# A minibinder for an immunity protein 63 domain-containing protein

The target is an immunity protein 63 domain-containing protein from Lactobacillales.

Target sequence: MFEIKFKVFSNAEIEANNLNGEYGYFYFSIDEDSYGVIISEEINDFSVSIYDWFFSFLSGLKILEDRNYVLINDIESFKIWIEIQRKDDCIYISKASGEKVDGGGLVRTEKILAIEYPYWKNKKIVWSNFRKEIINKATQYLLEISKLNSPGNINILEFKKLIEELS

Starting binder, the first parent: SNGSYSREERDALDRAQVLLDQLYAALRAAVANGGTPEDFRAIAKEYMDKIMAVAREMKDKPVYPFELTVIYRLLPEARNQ

A model of the two together, with the target as the first chain:
């Protein structure tokens, strides 16, 4: 079973041009395997960009409508990528290791040359469940950050547009 | 842009990722055992010191300002030092 969990941290001192609620805990699991951590709300030392993770997953869904491969860069790691392959109505997801490449951004459509799988690999998810979980949790996140920021925040507008393009 | 790392750089990045993996494993274990904020801070300090030592090995190499961003995002205490 594929599941996403997150916890948004708000910060009233965020500058107006930035996104309040960008950071917090982000975690996903496929059966017994997982990536990320959620720990005590009183500790914020291990936060990651929830926005970037959802943006990467949503972008990946859009790519996987037409293609069969996505490689998500965990930019807050030294070598971790999340590899996603689509075959018919199934998703195969892996925690991969590989060198970070310049200009790669958050999401690639091609493998990196020296990719390895020293963790878990090829975990199977039904496409419709994968898509539904990402869109539902991203929509929940959008609602949370919409309460914390002005309606005109460019990051919120871009995030909302990406969700709408998938609906 | 640089599309590759030297052998020494690859070895250092491998060690840094192992340390980051160990940090997250220790955090998960502390959550499972009912850890306190002080427990999490002690874990963070131990692994931060080790990761920073790896970062110092790479200090003079043009491809390595990696990535103190990762450390600073994960350990706010380190950002204030």
């Amino acid at each position: 079973m594929f599941e996403i969990k997150f916890k948004v941290f708000s910060n009233a001192e965020i500058e107006a041009n930035n996104l309040n609620g960008e950071y917090g805990y982000f975690y996903f699991s496929i059966d017994e395997d997982s990536y990320g951590v959620i720990i005590s709300e009183e500790i914020n030392d291990f936060s990651v960009s929830i926005y970037d993770w959802f943006f990467s997953f949503l972008s990946g869904l859009k790519i996987l409508e037409d293609r069969n491969y996505v490689l998500i860069n965990d930019i807050e790691s030294f070598k971790i990528w999340i590899e996603i392959q689509r075959k018919d109505d199934c998703i195969y997801i892996s925690k991969a290791s590989g060198e970070k490449v310049d200009g790669g951004g958050l999401v690639r459509t091609e493998k990196i040359l020296a990719i390895e799988y020293p963790y878990w690999k090829n975990k199977k998810i039904v496409w419709s469940n994968f898509r539904k979980e990402i869109i539902n949790k991203a929509t929940q996140y959008l609602l949370e950050i919409s309460k914390l920021n002005s309606p005109g925040n460019i990051n919120i507008l871009e995030f909302k547009k990406l969700i709408e393009e998938l609906s | 842009s640089n599309g590759s790392y030297s052998r020494e750089e690859r070895d250092a990045l491998d060690r840094a990722q192992v340390l980051l993996d160990q940090l997250y494993a220790a955090l998960r274990a502390a959550v499972a055992n009912g850890g306190t904020p002080e427990d999490f801070r002690a874990i963070a300090k131990e692994y931060m010191d080790k990761i920073m030592a790896v970062a110092r090995e790479m200090k003079d190499k043009p491809v390595y300002p990696f990535e103190l961003t990762v450390i600073y995002r994960l350990l706010p205490e380190a950002r204030n030092q």

All structures and outcomes here are computed predictions, plausible but unconfirmed by measurement.

## A16->Y

Binder A16, in helix 1, rests against target F78. Does the A16->Y mutant show enhanced affinity over the parent?

Prediction: No, greatly diminished. The mutant cannot be placed reliably on the target. Tyrosine may be too bulky for the space beside F78.

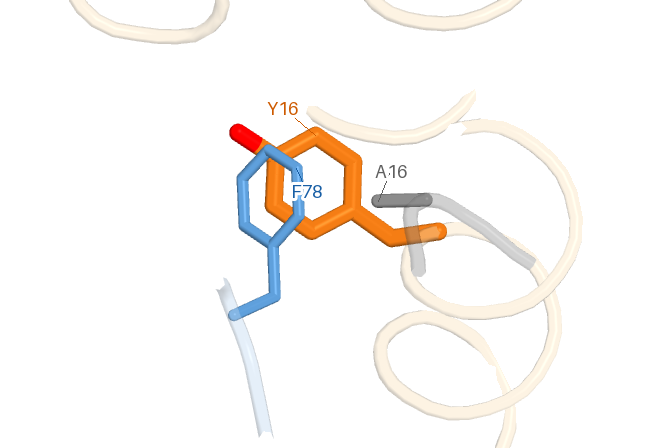
A16->Y laid onto the parent's pose beside target F78, with the old side chain gray, the new one orange and the target blue. Throughout, dashed lines are the polar contacts of just the one model drawn; the text counts only contacts that most of the models share.

## Q17->M

Binder Q17 hydrogen-bonds to the backbone of target F78 and K79, and lies against both and I80. If Q17->M were the only difference from the parent, would binding remain the same?

Prediction: No, it would fall sharply. No dependable bound arrangement emerges. Methionine has similar reach, but lacks the amide that probably anchors helix 1 to this target loop.

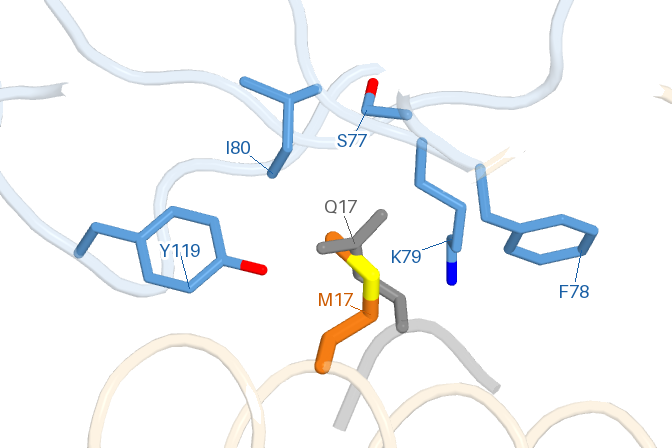
Q17->M with target S77, F78, K79, I80 and Y119.

## Q17->L

Leucine offers a branched hydrocarbon where binder Q17 meets target F78, K79 and I80. Would Q17->L bind weaker than the parent, or stronger?

Prediction: Much weaker, most likely. Its placement is again uncertain. Hydrophobic surface apparently cannot replace hydrogen bonds to the target backbone.

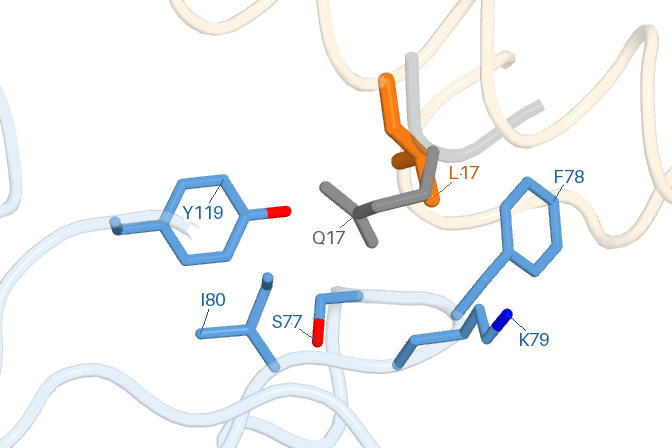
Q17->L with target S77, F78, K79, I80 and Y119.

## R10->E

Binder R10 forms a salt bridge with target E99. Does reversing its charge with R10->E enhance affinity over the parent?

Prediction: No, it is comparable. The glutamate sits near the like charge of target E99 but pairs with target K79, so one salt bridge may compensate for the other. The parent keeps R10.

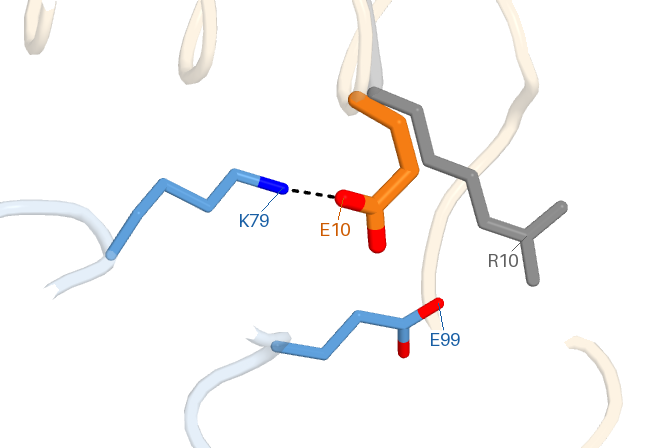
R10->E with target K79 and E99.

## Q17->T

Threonine is polar, like the binder's Q17, which bonds to the backbone of target F78 and K79. With Q17->T as the only edit, would binding match the parent's?

Prediction: No, it would decrease greatly. The mutant finds no convincing seat on the target. Threonine's hydroxyl probably cannot reach as far as glutamine's amide.

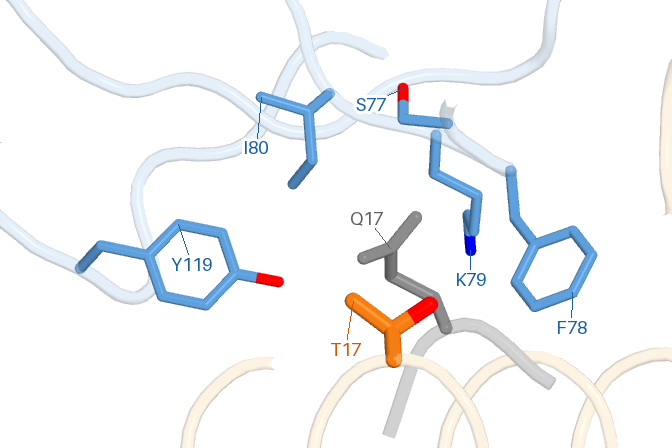
Q17->T with target S77, F78, K79, I80 and Y119.

## S1->L

S1, at the binder's amino terminus, has no lasting contact with the target. Would S1->L bind weaker than the parent, or stronger?

Prediction: Probably neither; roughly equal. Leucine finds no partner either, presumably being too far from the interface. Serine stays.

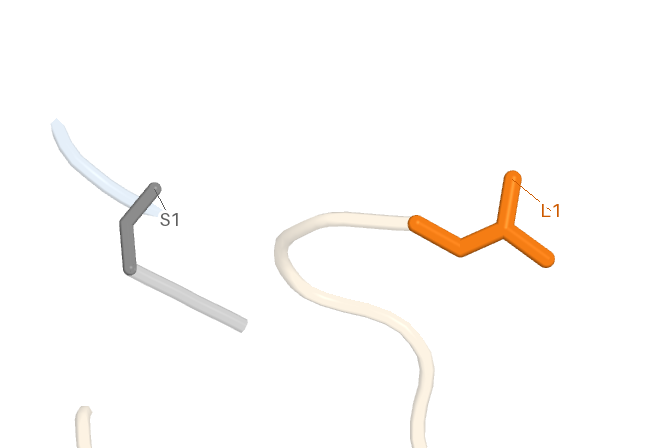
S1->L, with the parent laid onto the new pose and no target residue close enough to draw.

## P37->W

Binder P37, in helix 2, touches target I43. Does P37->W show enhanced affinity over the parent?

Prediction: No, diminished. Tryptophan keeps that contact and reaches target E41, while binder L27 meets target V37. The added contacts do not explain the decline, though proline may better suit the start of this helix.

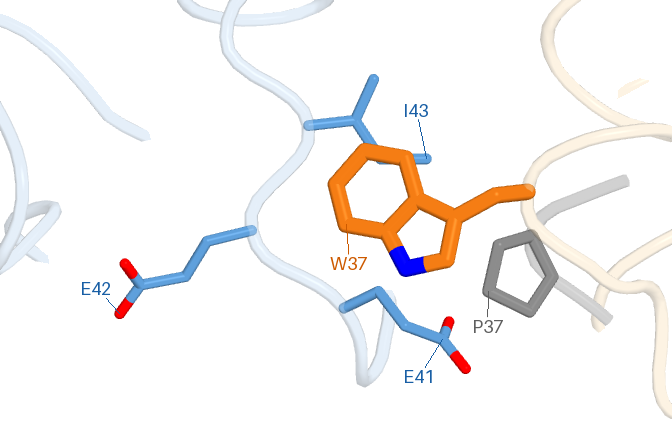
P37->W with target E41, E42 and I43.

## L27->V

Binder L27, in helix 1, leans on target F46. If L27->V were the only difference from the parent, would binding remain the same?

Prediction: No, it would increase. Valine touches both V37 and F46 of the target. Binder F40 and A44 gain contact with target F46 and D45 respectively, while binder V31 leaves target I39. The shorter side chain may let helix 2 settle closer. This mutant becomes the parent.

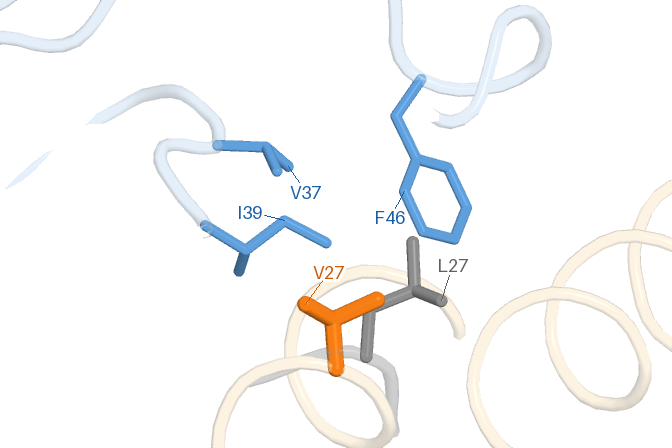
L27->V with target V37, I39 and F46.

## L23->F

Binder L23, a helical turn earlier, also touches target F46. Would L23->F bind weaker than the new parent, or stronger?

Prediction: Weaker, most likely. Phenylalanine still meets F46, and binder E67 gains contact with target F78. The larger, flat ring may fit less comfortably than leucine, which stays.

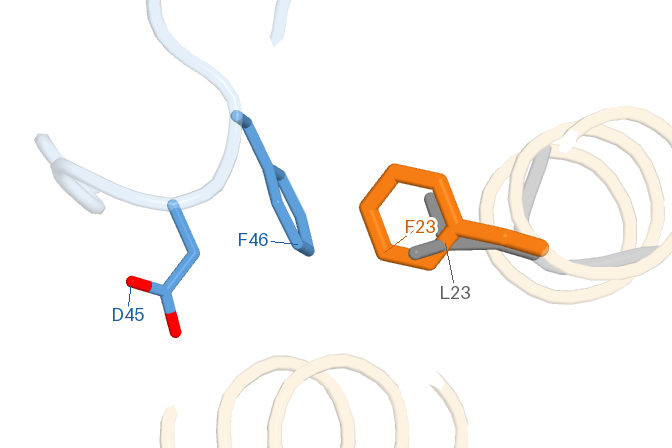
L23->F with target D45 and F46.

## F40->R

In the parent, F40 of helix 2 nestles among target I39, I43 and F46. Does F40->R enhance affinity?

Prediction: No, it greatly diminishes it. Arginine abandons those residues for a salt bridge with target E41. A charge pair that competes with water is probably poor payment for uncovering a hydrophobic patch.

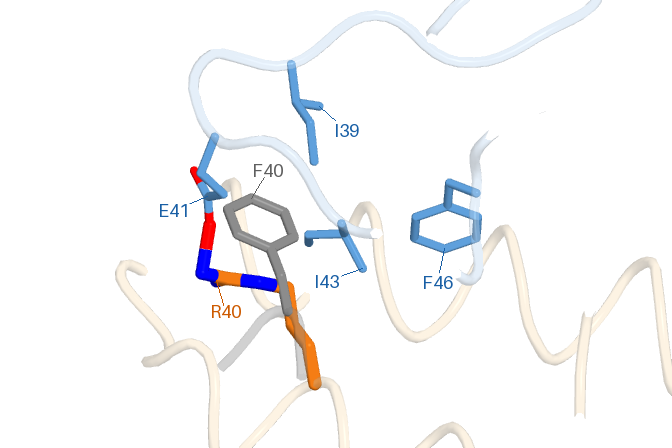
F40->R with target I39, E41, I43 and F46.

## A16->L

Binder A16 offers target F78 only a methyl group. If A16->L were the only difference from the parent, would binding remain the same?

Prediction: No, it would increase greatly. Leucine lies against F78, and the binder shifts on the target. Binder F66 now reaches F78 too, and binder L74 forms a backbone-to-backbone hydrogen bond with target F46, although binder F40 loses touch with F46. Leucine seems to fill space that alanine leaves empty and tyrosine overcrowds. The parent is now A16->L/L27->V.

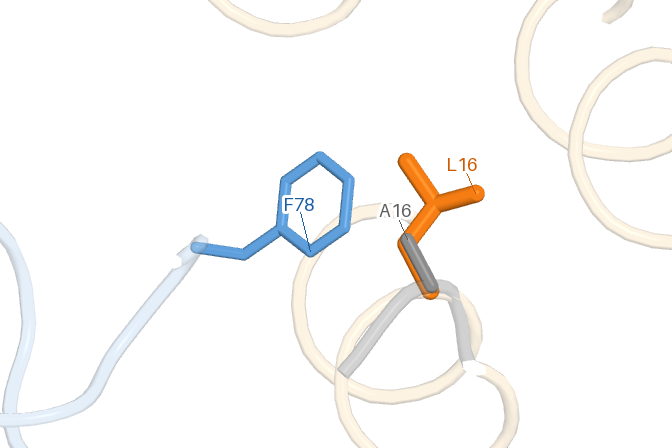
A16->L with target F78.

## L16->I

Binder L16 now presses on target F78, and isoleucine is its isomer. Would L16->I bind weaker than the parent, or stronger?

Prediction: Much weaker, most likely. Isoleucine still touches F78, but binder Q17 loses its packing against that residue. Shape seems to matter as well as size: branching next to the backbone may put the bulk in an awkward place.

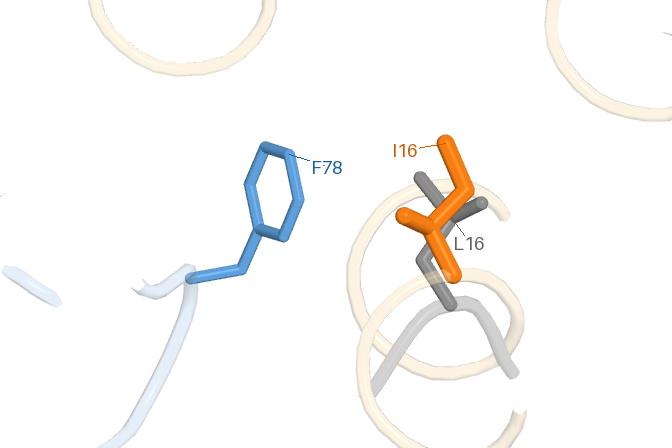
L16->I with target F78.

## L75->N

Binder L75, in the loop after helix 3, covers target D45 and F46. Does L75->N show enhanced affinity over the parent?

Prediction: No, greatly diminished. Asparagine holds no stable contact, the binder shifts, and its L13 and F66 come away from target F78. Leucine's nonpolar grip probably helps to orient the whole binder.

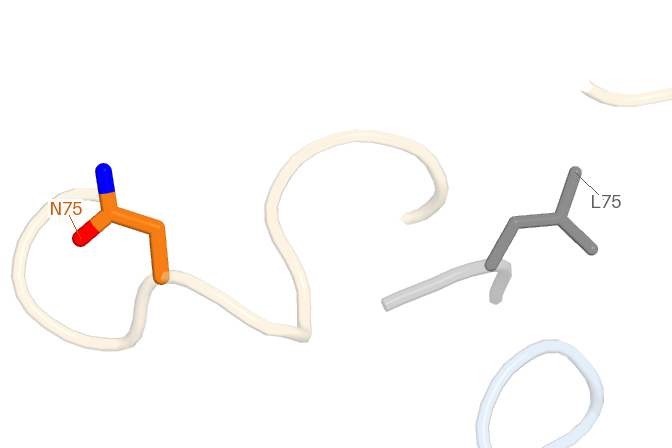
L75->N, with the parent laid onto the new pose and no target residue close enough to draw.

## L23->V

Binder L23 still sits against target F46. If shortening it with L23->V were the only edit, would binding match the parent's?

Prediction: No, it would drop steeply. Valine still touches F46, but binder L74 loses its backbone hydrogen bond there, and binder F66 leaves target F78. Since larger and smaller residues both fare worse, leucine may set the spacing over F46.

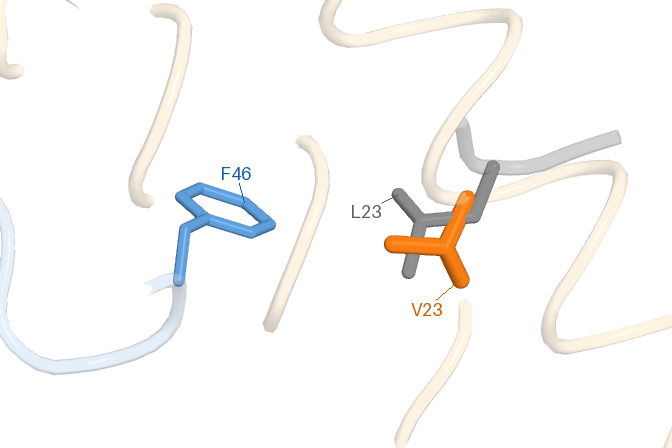
L23->V with target F46.

## Q17->V

In this parent, Q17 retains its hydrogen bonds to the backbone of target F78 and K79. Would Q17->V bind weaker, or stronger?

Prediction: Much weaker, most likely. As with methionine, leucine and threonine, no trustworthy complex results. Even with improved packing nearby, the binder appears to need glutamine's combination of reach and hydrogen bonding.

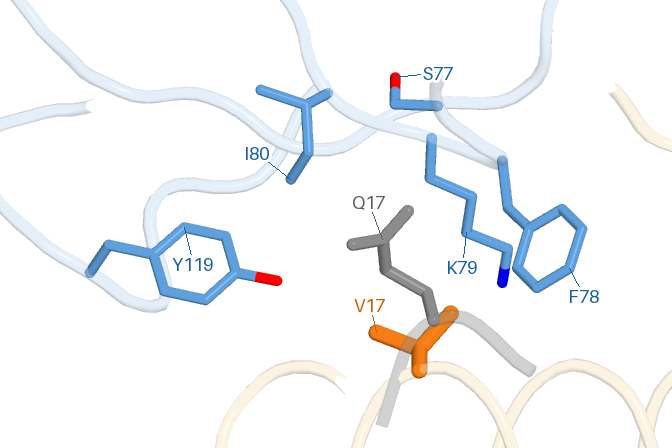
Q17->V with target S77, F78, K79, I80 and Y119.

## R73->K

Binder R73, in helix 3, lies against target E76 and forms a salt bridge with it. Does R73->K show enhanced affinity over the parent?

Prediction: No, greatly diminished. Lysine keeps the bridge and adds a hydrogen bond to the backbone of target S47, yet binder L13 and F66 lose target F78. Charge alone seems insufficient; arginine's longer, broader side chain may engage E76 without disturbing the packing elsewhere.

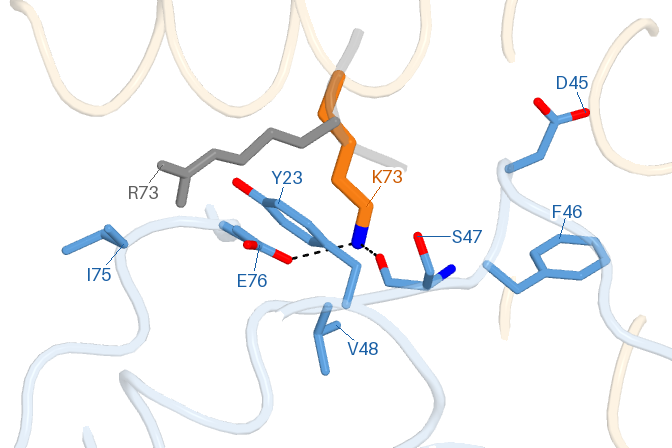
R73->K with nearby target residues, including Y23, F46, S47 and E76.

## E8->A

Binder E8, early in helix 1, makes no persistent target contact. If E8->A were the only difference from the parent, would binding remain the same?

Prediction: No, it would decrease greatly. Alanine also stays clear of the target, and a backbone hydrogen bond between binder Y5 and target E99 disappears. The contacts do not readily explain so large an effect.

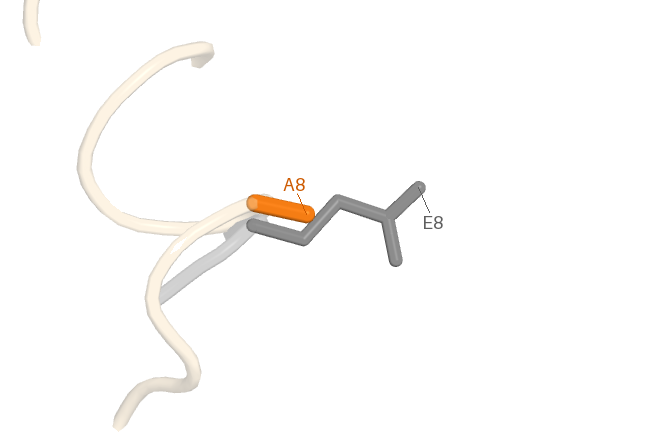
E8->A, with no target residue close enough to draw.

## R73->G

Glycine removes the side chain with which binder R73 pairs with target E76. Would R73->G bind weaker than the parent, or stronger?

Prediction: Much weaker, most likely. Glycine only grazes target S47, the salt bridge is gone, and binder I71 leaves target F78. Losing arginine's hold on E76 is the probable cause, and glycine may also loosen the helix.

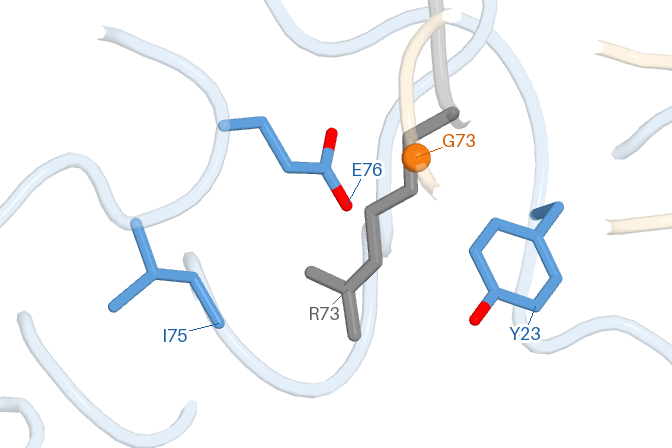
R73->G with target Y23, I75 and E76.

## What this target wants from a binder

The best design overall is A16->L/L27->V, which is predicted to bind far better than the start and has a confidently modelled interface.

Final sequence: SNGSYSREERDALDRLQVLLDQLYAAVRAAVANGGTPEDFRAIAKEYMDKIMAVAREMKDKPVYPFELTVIYRLLPEARNQ

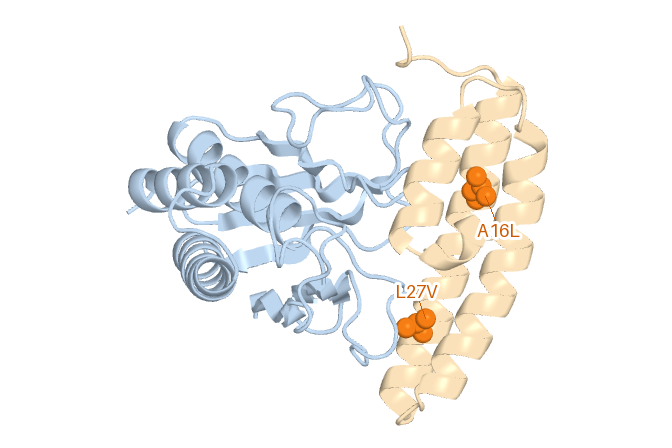
The final complex, with the target pale blue, the binder pale orange and the side chains of A16->L/L27->V as orange spheres.

The predictions favor closely fitted hydrophobic packing around the target's loop residues F78 and F46. Binder L13, L16, L20, F66, V70 and I71 surround F78, with leucine preferred at 16 over alanine, isoleucine or tyrosine. Binder L23, Y24, V27, L74 and L75 cover F46, where the favored choices are leucine at 23 and 75 and the smaller valine at 27. Nearby, binder F40 supplies a nonpolar ring for target I39 and I43.

The favored polar contacts appear equally particular about geometry: glutamine at binder position 17 for the backbone of target F78 and K79, and arginine at 73 for target E76. The modelled interface also links binder D14 to target K79, binder D21 to target Y119, and the backbones of binder L74 and target F46.

The predictions argue against replacing binder Q17 or R73, putting polar side chains at 40 or 75, or adding aromatic bulk at 16, 23 or 37. They also favor keeping binder E8, a reminder that a residue without a target contact is not always free to change.